The target is a restriction endonuclease type IV Mrr domain-containing protein from Campylobacterota.

Target sequence: MKEIVDFVQEKKLVFKSFRPIEIKSLGSRKKIDIYLAVDLKKYYACIIHIKKKSKILTKEALELMVLHEKLELLNDSKIKKKYIYIQAPLCSKAKALMQENKWMVWHQPILSN

Starting antibody Fv, numbered sequentially along each chain: VH: QVQLQESGPGLVKPSETLSLTCTVSGFFESVLDRHWVRQAPGKGLEWLGVIEGDGSTNYNTPFTSRLTISVDTSKNQFSLKLSSVTAADTAVYYCARGLVLAIDHWGQGTLVTVSS VL: EIVLTQSPDFQSVTPKEKVTITCRASQSVRTFLHWYQQKPDQSPKLLIKHADDLESGIPSRFSGSGSGTDFTLTINSLEAEDAATYYCQQYRSSRWTFGQGTKLEIK

Folding the sequences together gives this model.
């Protein structure tokens, strides 16, 4: 949580509320962090944070977008804002797919020695 | 590009089983849902059911006793069986796919006529 | 079962006019409603997702609005190629239903 909060602040995003969602409640076992937030205009936001060494391909991009849809059903409300922070290698087709579906994609490859 | 193509007999006798196969060409994503929808001539769309990425099925209420949707991932195919057909089952049958909550790709449709 | 009733069933329209199609649900579907377009002798095409999200590649003259039980599809300046049948579809229930369709024809 601390890392995503620092990142959101760095991007100058401001939320009235920001809370983690249990990924099992979305029917997933993925090792990622997902959050439900409310922005200053009172729109819901979905924030996904993924940090791993393996490359994100189009299949995984589809799986991540499915989590947003399941969160909308769980929340029984439209979640208009979609943000993903990716600290992993990212396939260009996967990035394009998410951007075409209105995700704000922030990509920072893992800086390891 | 993903393309869906329905295949199967265009004529089925009453009381028999209607059987169709959808062949997916191009990239097949196992996470995606696979749907069947039909349209009687001059009428609207009717959702028949879905087989989800995990193999679970959900059928529209009028069809729960007659409908089977199955998948063969090794052949990139999924299928429809509708038993005990009558003239009311005459329709264009579409296979389709999409994410959990939307259908974004449709096959061309195939007319199946139920007649003696 | 959630029944979707569209209005009108049929409309003869003139190019460049604003066209409005409505969809009314028998119970609230919140915002969980899609719009599809089906041109003559073609397969349906996804037009608007989730009440108001325009699908990629769809012209900006199309828009959707509404929530709860009342939804509207608007074509702001009709073009000849928009002659088609339009369907709403709800997905709040696990058993999806379509509206009966609205056919638009060019005068």
């Amino acid at each position: 949580m601390k890392e995503i909060v620092d990142f959101v602040q760095e991007k100058k995003l401001v939320f009235k509320s920001f809370r983690p969602i249990e990924i099992k409640s979305l029917g997933s076992r993925k090792k990622i962090d997902i959050y439900l937030a409310v922005d200053l205009k009172k729109y819901y936001a979905c924030i996904i944070h993924i940090k791993k060494k393996s490359k994100i391909l189009t299949k995984e991009a589809l799986e991540l977008m499915v989590l947003h849809e399941k969160l909308e059903l769980l929340n029984d409300s439209k979640i208009k804002k979609k943000y993903i922070y990716i600290q992993a290698p990212l396939c260009s087709k996967a990035k394009a797919l998410m951007q075409e579906n209105k995700w704000m994609v922030w990509h920072q490859p893992i800086l390891s020695n | 590009q993903v393309q869906l193509q329905e295949s199967g007999p265009g004529l089925v006798k009453p009381s028999e089983t209607l059987s169709l196969t959808c062949t997916v060409s191009g990239f097949f994503e196992s996470v995606l849902d696979r749907h069947w929808v039909r349209q009687a001539p001059g009428k609207g769309l009717e959702w028949l059911g879905v087989i989800e990425g995990d193999g679970s099925t959900n059928y529209n209420t009028p069809f729960t006793s007659r409908l089977t949707i199955s998948v063969d991932t090794s052949k990139n195919q999924f299928s429809l069986k509708l038993s005990s057909v009558t003239a009311a089952d005459t329709a264009v049958y579409y296979c389709a796919r999409g994410l959990v909550l939307a259908i974004d790709h449709w096959g061309q449709g195939t007319l199946v006529t139920v007649s003696s | 079962e959630i029944v979707l009733t569209q209005s009108p069933d049929f409309q003869s329209v003139t190019p460049k006019e604003k066209v409005t199609i409505t969809c009314r649900a028998s119970q609230s579907v919140r915002t969980f409603l899609h719009w599809y377009q089906q041109k003559p002798d073609q397969s349906p095409k996804l037009l608007i997702k989730h009440a108001d999200d325009l699908e990629s590649g769809i012209p900006s003259r199309f828009s959707g609005s509404g929530s709860g039980t009342d939804f509207t599809l608007t074509i702001n300046s009709l073009e000849a190629e928009d002659a088609a049948t339009y369907y709403c579809q709800q997905y709040r229930s696990s058993r999806w239903t379509f509206g009966q369709g609205t056919k638009l024809e060019i005068k």

All structures and binding effects here are model predictions, and experiments might show something different.

## Trial 1: VH/VL position VL 53

Problem: VL Asp53, in CDR-L2, forms a salt bridge with target Lys78. Is mutating aspartate 53 to alanine harmful or helpful?

Solution: Harmful, according to the prediction, so the starting design remains the template, the best design so far and the base for further mutations. The variant has no reliable bound structure. Alanine lacks a carboxylate, so losing the charge pair is the likely cause.

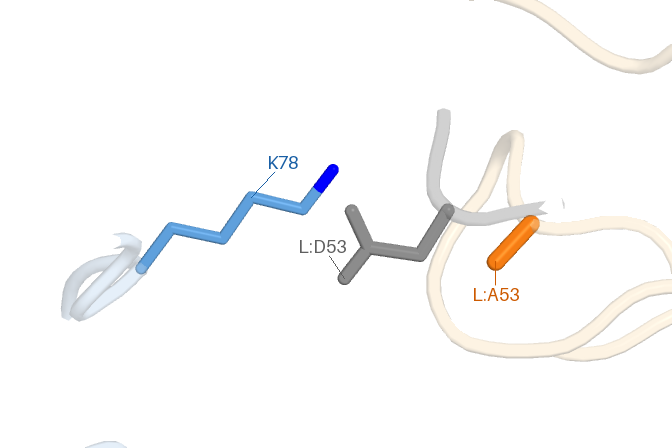
VL aspartate 53 to alanine is shown beside target Lys78, with the old side chain gray, the new one orange and the target blue. Here and below, any dashes link polar atoms that lie close in one sampled model; the description keeps to bonds found in a majority of the models.

## Trial 2: VH 99

Problem: VH Leu99, in CDR-H3, rests against target Glu69. Is the leucine 99 to valine variant predicted to bind more strongly?

Solution: No, it is predicted to bind more weakly, and the template stays. Its placement on the target is uncertain, but the shorter valine may fail to reach the surface that leucine covers.

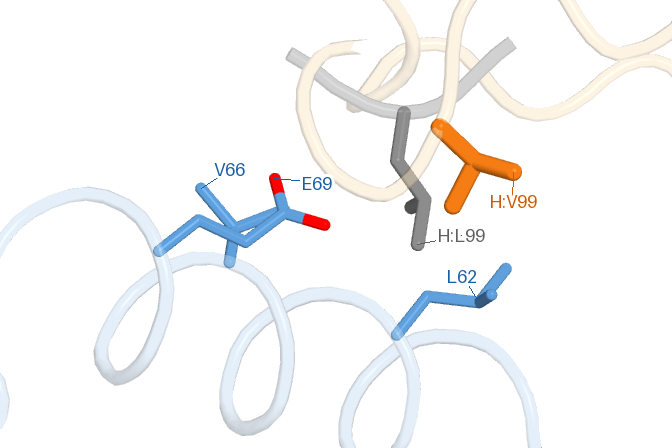
VH leucine 99 to valine is shown with target Leu62, Val66 and Glu69.

## Trial 3: VH 31

Problem: VH Val31, in CDR-H1, touches target Glu63. Might the valine 31 to isoleucine variant be expected to bind more poorly?

Solution: No; predicted binding is similar, and valine is kept. Isoleucine still touches target Glu63, while VH Leu101 loses its backbone hydrogen bond to target Glu69. The extra carbon seems to fit without adding anything useful.

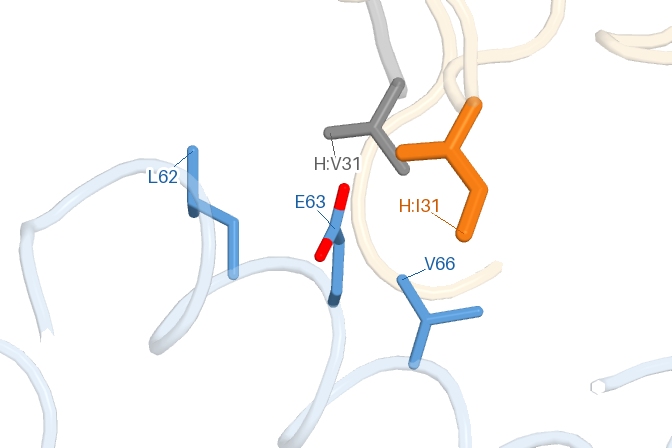
VH valine 31 to isoleucine is shown with target Leu62, Glu63 and Val66.

## Trial 4: VL 92

Problem: VL Arg92, in CDR-L3, makes a salt bridge with target Asp76. Which direction does binding move with arginine 92 to leucine?

Solution: Sharply downward in the prediction, so arginine stays. No dependable complex emerges. Leucine cannot pair with a carboxylate, which probably leaves this acidic spot short of a partner.

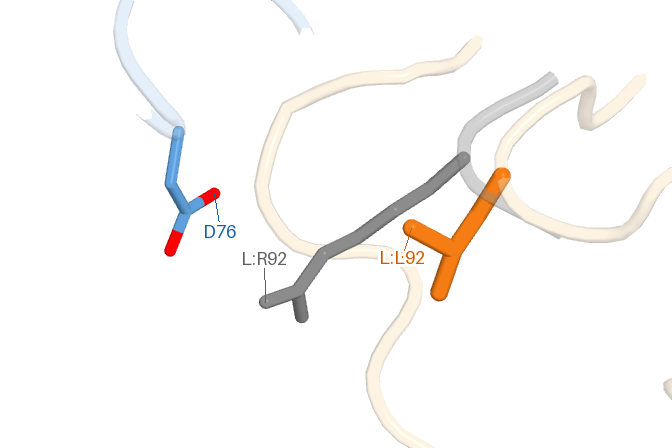
VL arginine 92 to leucine is shown beside target Asp76.

## Trial 5: VH 30 and 98, VL 30

Problem: This trial combines VH serine 30 to aspartate, VH glycine 98 to serine and VL arginine 30 to lysine. VH Ser30 grazes target Lys59, and VH Gly98 has no lasting contact. VL Arg30, in CDR-L1, lies against target Asp76, pairs with its charge, and hydrogen bonds to its backbone and to target Ser77. Relative to the template, is the variant a tighter or a looser binder?

Solution: Much looser, as modelled, and none of the mutations is kept. Lysine may be unable to reproduce arginine's spread of hydrogen bonds, but the bound structure is uncertain and the effects cannot be separated.

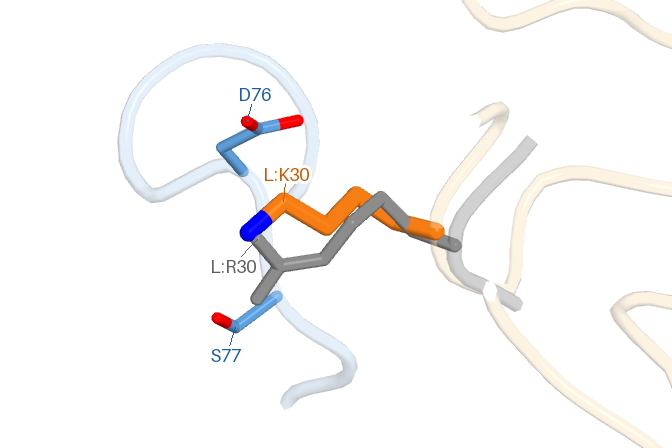
VL arginine 30 to lysine is shown with target Asp76 and Ser77.

## Trial 6: VL 32

Problem: VL Phe32, in CDR-L1, lies against target Glu72 and Asp76. Is phenylalanine 32 to proline harmful or helpful?

Solution: Very harmful to predicted binding, so the template stands. The new contacts cannot be read with confidence. Proline removes the aromatic face and restricts the backbone, either of which could unsettle the loop.

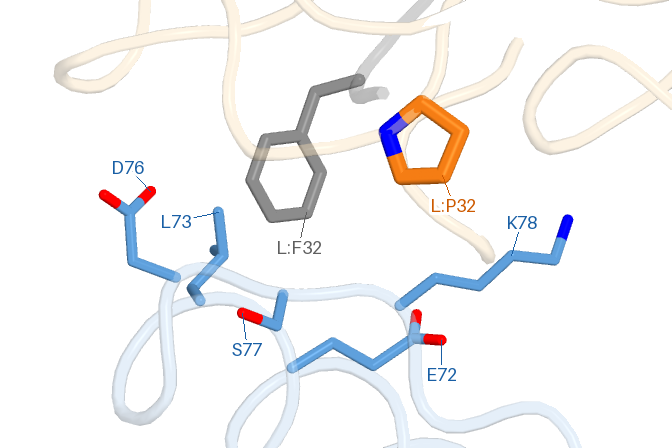
VL phenylalanine 32 to proline is overlaid on the template's pose, with target Glu72, Leu73 and Asp76.

## Trial 7: VL 52

Problem: VL Asp52, in CDR-L2, forms a salt bridge with target Lys78. Is the aspartate 52 to isoleucine variant predicted to bind more strongly?

Solution: No, it is predicted to bind far more weakly, with no settled position on the target, and is dropped. Together with trial 1, this suggests that target Lys78 needs both neighboring VL aspartates.

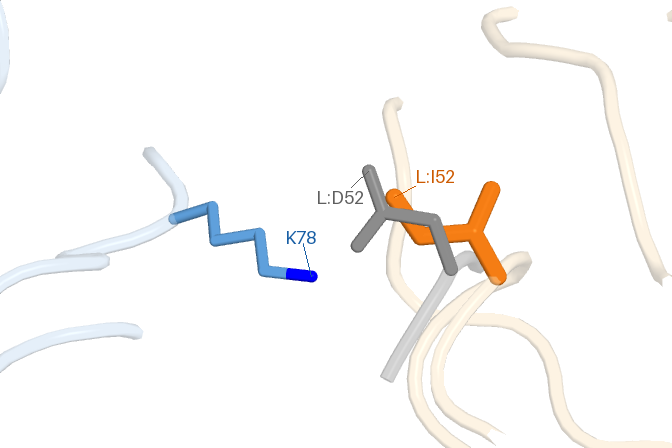
VL aspartate 52 to isoleucine is shown beside target Lys78.

## Trial 8: VH 101

Problem: VH Leu101, in CDR-H3, contacts target Glu69 and Leu73, and its backbone hydrogen bonds to that glutamate. Might the leucine 101 to isoleucine variant be expected to bind more poorly?

Solution: No; it is expected to bind far better and becomes the template. Isoleucine keeps the same contacts, but VH Leu99 now reaches target Met65 and Val66, and VH Val100 meets target Glu69. VL Phe32 and His50 stop packing against target Glu72. Branching nearer the backbone may seat CDR-H3 more snugly along the target helix.

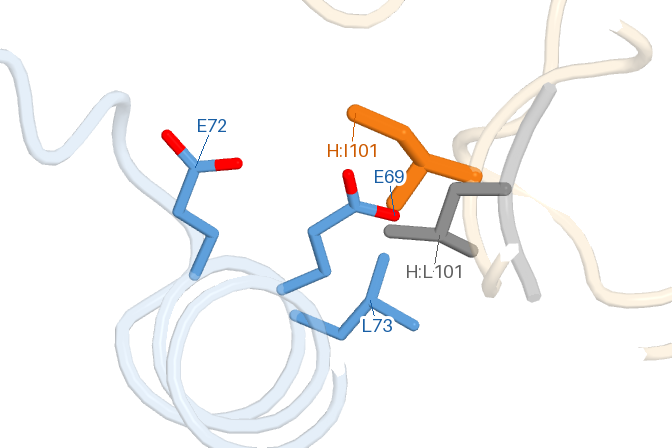
VH leucine 101 to isoleucine is shown with target Glu69, Glu72 and Leu73.

## Trial 9: VH 99 and 101, VL 31

Problem: VH Leu99 covers target Met65, Val66 and Glu69, VH Ile101 meets target Glu69 and Leu73, and VL Thr31 brushes target Lys78. Which direction does binding move with VH leucine 99 to glycine, VH isoleucine 101 to leucine and VL threonine 31 to serine?

Solution: Steeply downward, by prediction, and the template is unchanged. Although no clear complex is available, stripping the side chain from VH 99 and undoing trial 8 are both plausible costs. The serine's share is unknown.

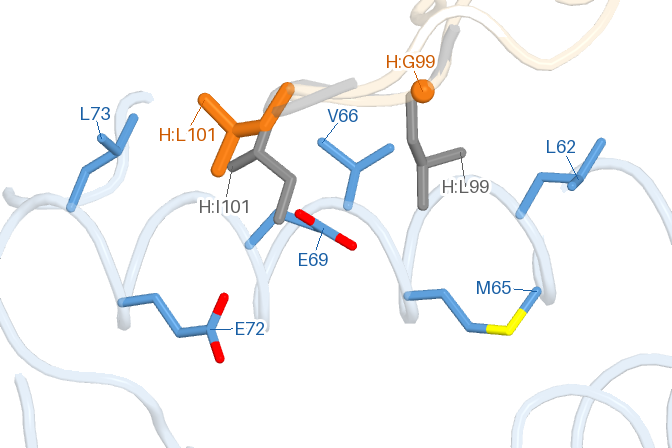
VH isoleucine 101 to leucine and leucine 99 to glycine are shown with target Met65, Val66, Glu69 and Leu73.

## Trial 10: VH 27 and 99, VL 32

Problem: The mutations are VH phenylalanine 27 to tyrosine, VH leucine 99 to valine and VL phenylalanine 32 to arginine. VH Phe27 touches target Thr58 and Leu62, VH Leu99 covers target Met65, Val66 and Glu69, and VL Phe32 meets target Asp76 and Ser77. Is this a tighter or a looser binder than the template?

Solution: Far looser in the model, with no trustworthy placement, so it is discarded. Valine was already unfavorable alone, and losing the VL aromatic ring may add to the cost, though neither is isolated here.

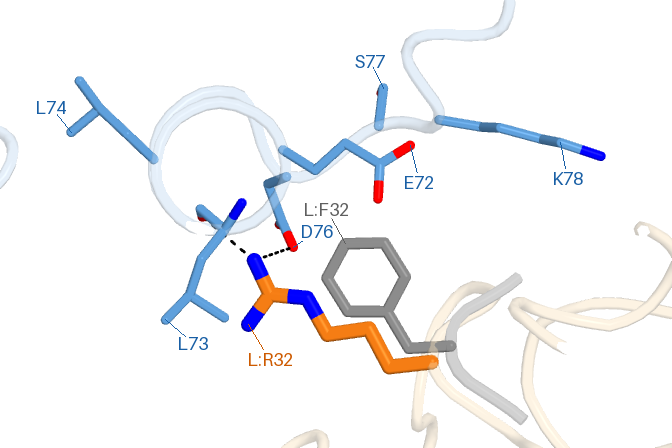
VL phenylalanine 32 to arginine is shown with target Glu72, Leu73, Asp76 and Ser77.

## Trial 11: VH 30 and 101, VL 91

Problem: VH Ser30 grazes target Lys59, VH Ile101 contacts target Glu69 and Leu73, and VL Tyr91, in CDR-L3, leans on the same leucine. Is combining VH serine 30 to aspartate, VH isoleucine 101 to histidine and VL tyrosine 91 to threonine harmful or helpful?

Solution: Helpful, the prediction says, and all three enter the template. VH Asp30 forms a salt bridge with target Lys59. VH His101 keeps isoleucine's contacts and adds hydrogen bonds to target Glu72 and the backbone of target Glu69. VL Thr91 hardly reaches target Leu73, while VL Thr31 engages target Lys78 and VL Phe32 regains target Glu72. The new polar contacts may contribute, but this trial cannot credit any single mutation.

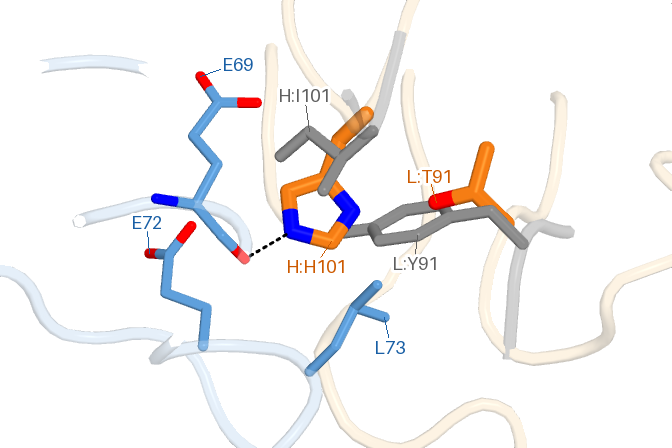
VH isoleucine 101 to histidine and VL tyrosine 91 to threonine are shown with target Glu69, Glu72 and Leu73.

## Trial 12: VL 91

Problem: VL Thr91 only skims target Leu73. Is the threonine 91 to tyrosine variant predicted to bind more strongly?

Solution: No, predicted binding is far weaker, so threonine stays. Tyrosine restores packing against target Leu73, and VH Val100 gains target Lys70. However, VH Leu99 loses target Met65, and VH His101 loses its hydrogen bonds to target Glu69. The bulky ring seems to win its own contact at the expense of CDR-H3's fit.

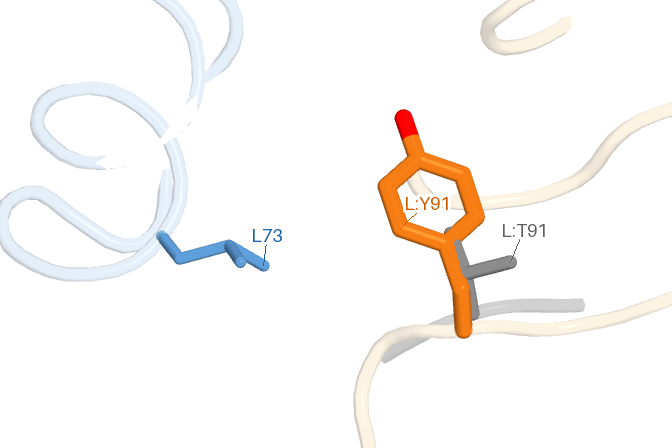
VL threonine 91 to tyrosine is shown beside target Leu73.

## Trial 13: VH 101

Problem: VH His101 rests against target Glu69 and Leu73 and hydrogen bonds to target Glu69 and Glu72. Might the histidine 101 to isoleucine variant be expected to bind more poorly?

Solution: No; better binding is expected, and this becomes the template. Isoleucine keeps the packing and its backbone bond to target Glu69, giving up histidine's extra hydrogen bonds. VH Phe28 and Val31 gain target Lys59, and VH Val100 gains target Lys70, while VH Glu29 loses target Leu62 and VL Thr31 loses target Lys78. Shape probably matters more here than hydrogen bonding, which suggests that trial 11 owes its gain to one or both of its other mutations.

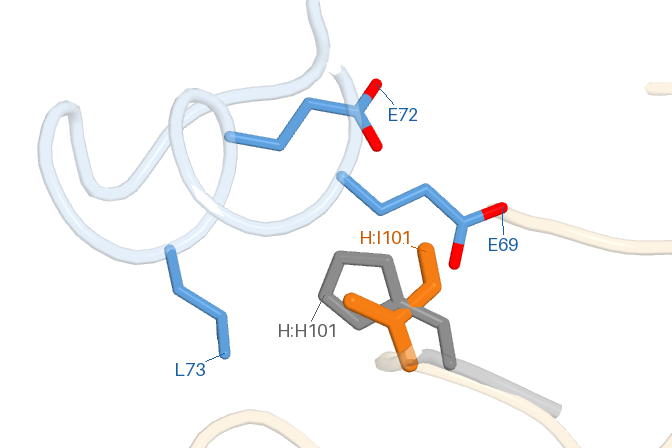
VH histidine 101 to isoleucine is shown with target Glu69, Glu72 and Leu73.

## Trial 14: VH 52, 56 and 101

Problem: VH Glu52 and Ser56, in CDR-H2, make no persistent target contact, whereas VH Ile101 meets target Glu69 and Leu73. Which direction does binding move with glutamate 52 to aspartate, serine 56 to asparagine and isoleucine 101 to histidine?

Solution: Downward, as computed, so the template holds. Both CDR-H2 positions remain disengaged. Histidine again bonds to the backbone of target Glu69, and VL Thr31 regains target Lys78. Meanwhile VH Val31 loses target Leu62, VH Val100 loses target Lys70, and VL Arg30 loses its bond to target Ser77. Given trial 13, histidine is the likeliest cause.

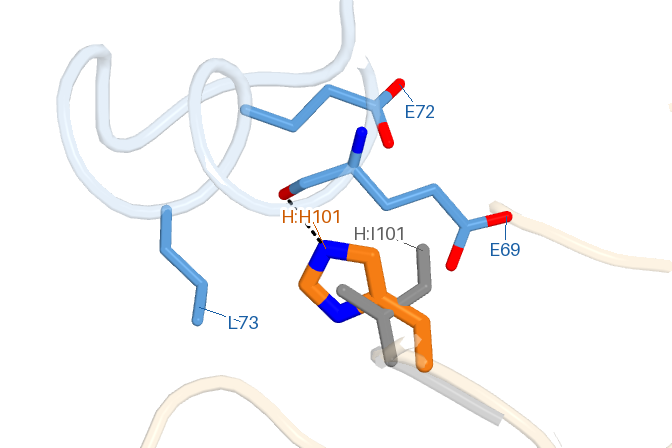
VH isoleucine 101 to histidine is shown with target Glu69, Glu72 and Leu73.

## Trial 15: VH 32, 99 and 101

Problem: The mutations, all in VH, are leucine 32 to valine, leucine 99 to histidine and isoleucine 101 to leucine. VH Leu32 brushes target Val66, VH Leu99 covers target Met65, Val66 and Glu69, and VH Ile101 meets target Glu69 and Leu73. Relative to the template, is binding tighter or looser?

Solution: Looser, in the prediction, and nothing is carried forward. VH Val32 makes no stable contact, VH His99 retains only target Val66, and VH Leu101 misses target Leu73. VH Val100 also loses target Val66, and VL Leu54 loses its backbone hydrogen bond to target Lys102. Thinner nonpolar packing along the helix probably explains the decline.

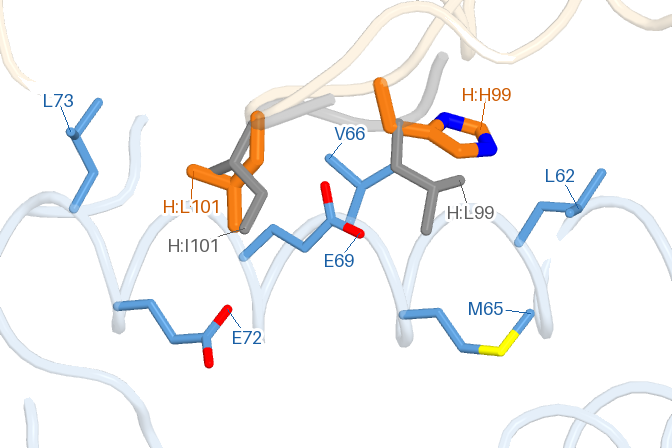
VH isoleucine 101 to leucine and leucine 99 to histidine are shown with target Met65, Val66, Glu69 and Leu73.

## Trial 16: VL 95

Problem: VL Arg95, in CDR-L3, has no consistent contact with the target. Is arginine 95 to leucine harmful or helpful?

Solution: Neither, apparently: predicted binding is comparable, and the template keeps arginine. Leucine does not engage the target either, which likely explains the tolerance, although the bond from VL Leu54 to target Lys102 disappears.

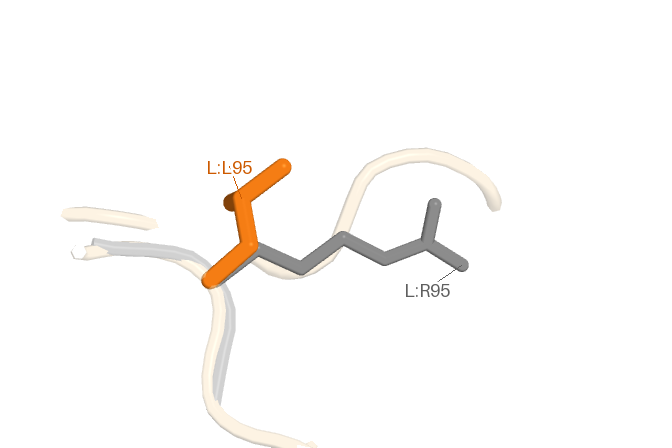
VL arginine 95 to leucine is shown, with no target residue near enough to draw.

## The final design and what the target wants

The best design overall comes from trial 13: VH: QVQLQESGPGLVKPSETLSLTCTVSGFFEDVLDRHWVRQAPGKGLEWLGVIEGDGSTNYNTPFTSRLTISVDTSKNQFSLKLSSVTAADTAVYYCARGLVIAIDHWGQGTLVTVSS VL: EIVLTQSPDFQSVTPKEKVTITCRASQSVRTFLHWYQQKPDQSPKLLIKHADDLESGIPSRFSGSGSGTDFTLTINSLEAEDAATYYCQQTRSSRWTFGQGTKLEIK

It carries VH serine 30 to aspartate, VH leucine 101 to isoleucine and VL tyrosine 91 to threonine. Its interface is modelled with confidence, and it is predicted to bind far better than the start.

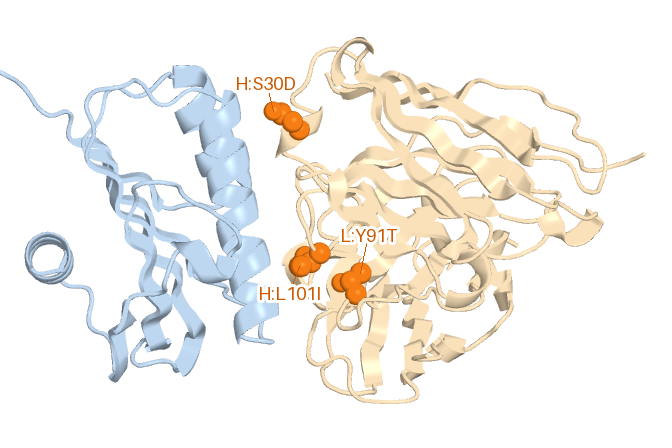
The final complex is shown with the target pale blue, the binder pale orange and the side chains that differ from the start as orange spheres.

Along the target helix from Met65 to Leu73, the predictions favor a nonpolar CDR-H3 made of VH Leu99, Val100 and Ile101. Shape counts: leucine outperforms valine at VH 99, and isoleucine outperforms both leucine and histidine at VH 101. Nearby, they favor aromatic VL Phe32 and small VL Thr91, although threonine's advantage is isolated only alongside VH His101.

Around this core, the predictions favor complementary charges and hydrogen bonds. VL Asp52 and Asp53 pair with target Lys78, VL Arg30 and Arg92 engage target Asp76, and VH Asp30 pairs with target Lys59, though neither position 30 is tested alone. VL Lys49 and His50, never varied, meet target Glu69 and Glu72 respectively.

The predictions argue against making the VL salt-bridge residues nonpolar, shortening VH Leu99, putting proline at VL 32 or crowding VL 91. They also disfavor gaining a local contact at the cost of the neighboring residues' fit.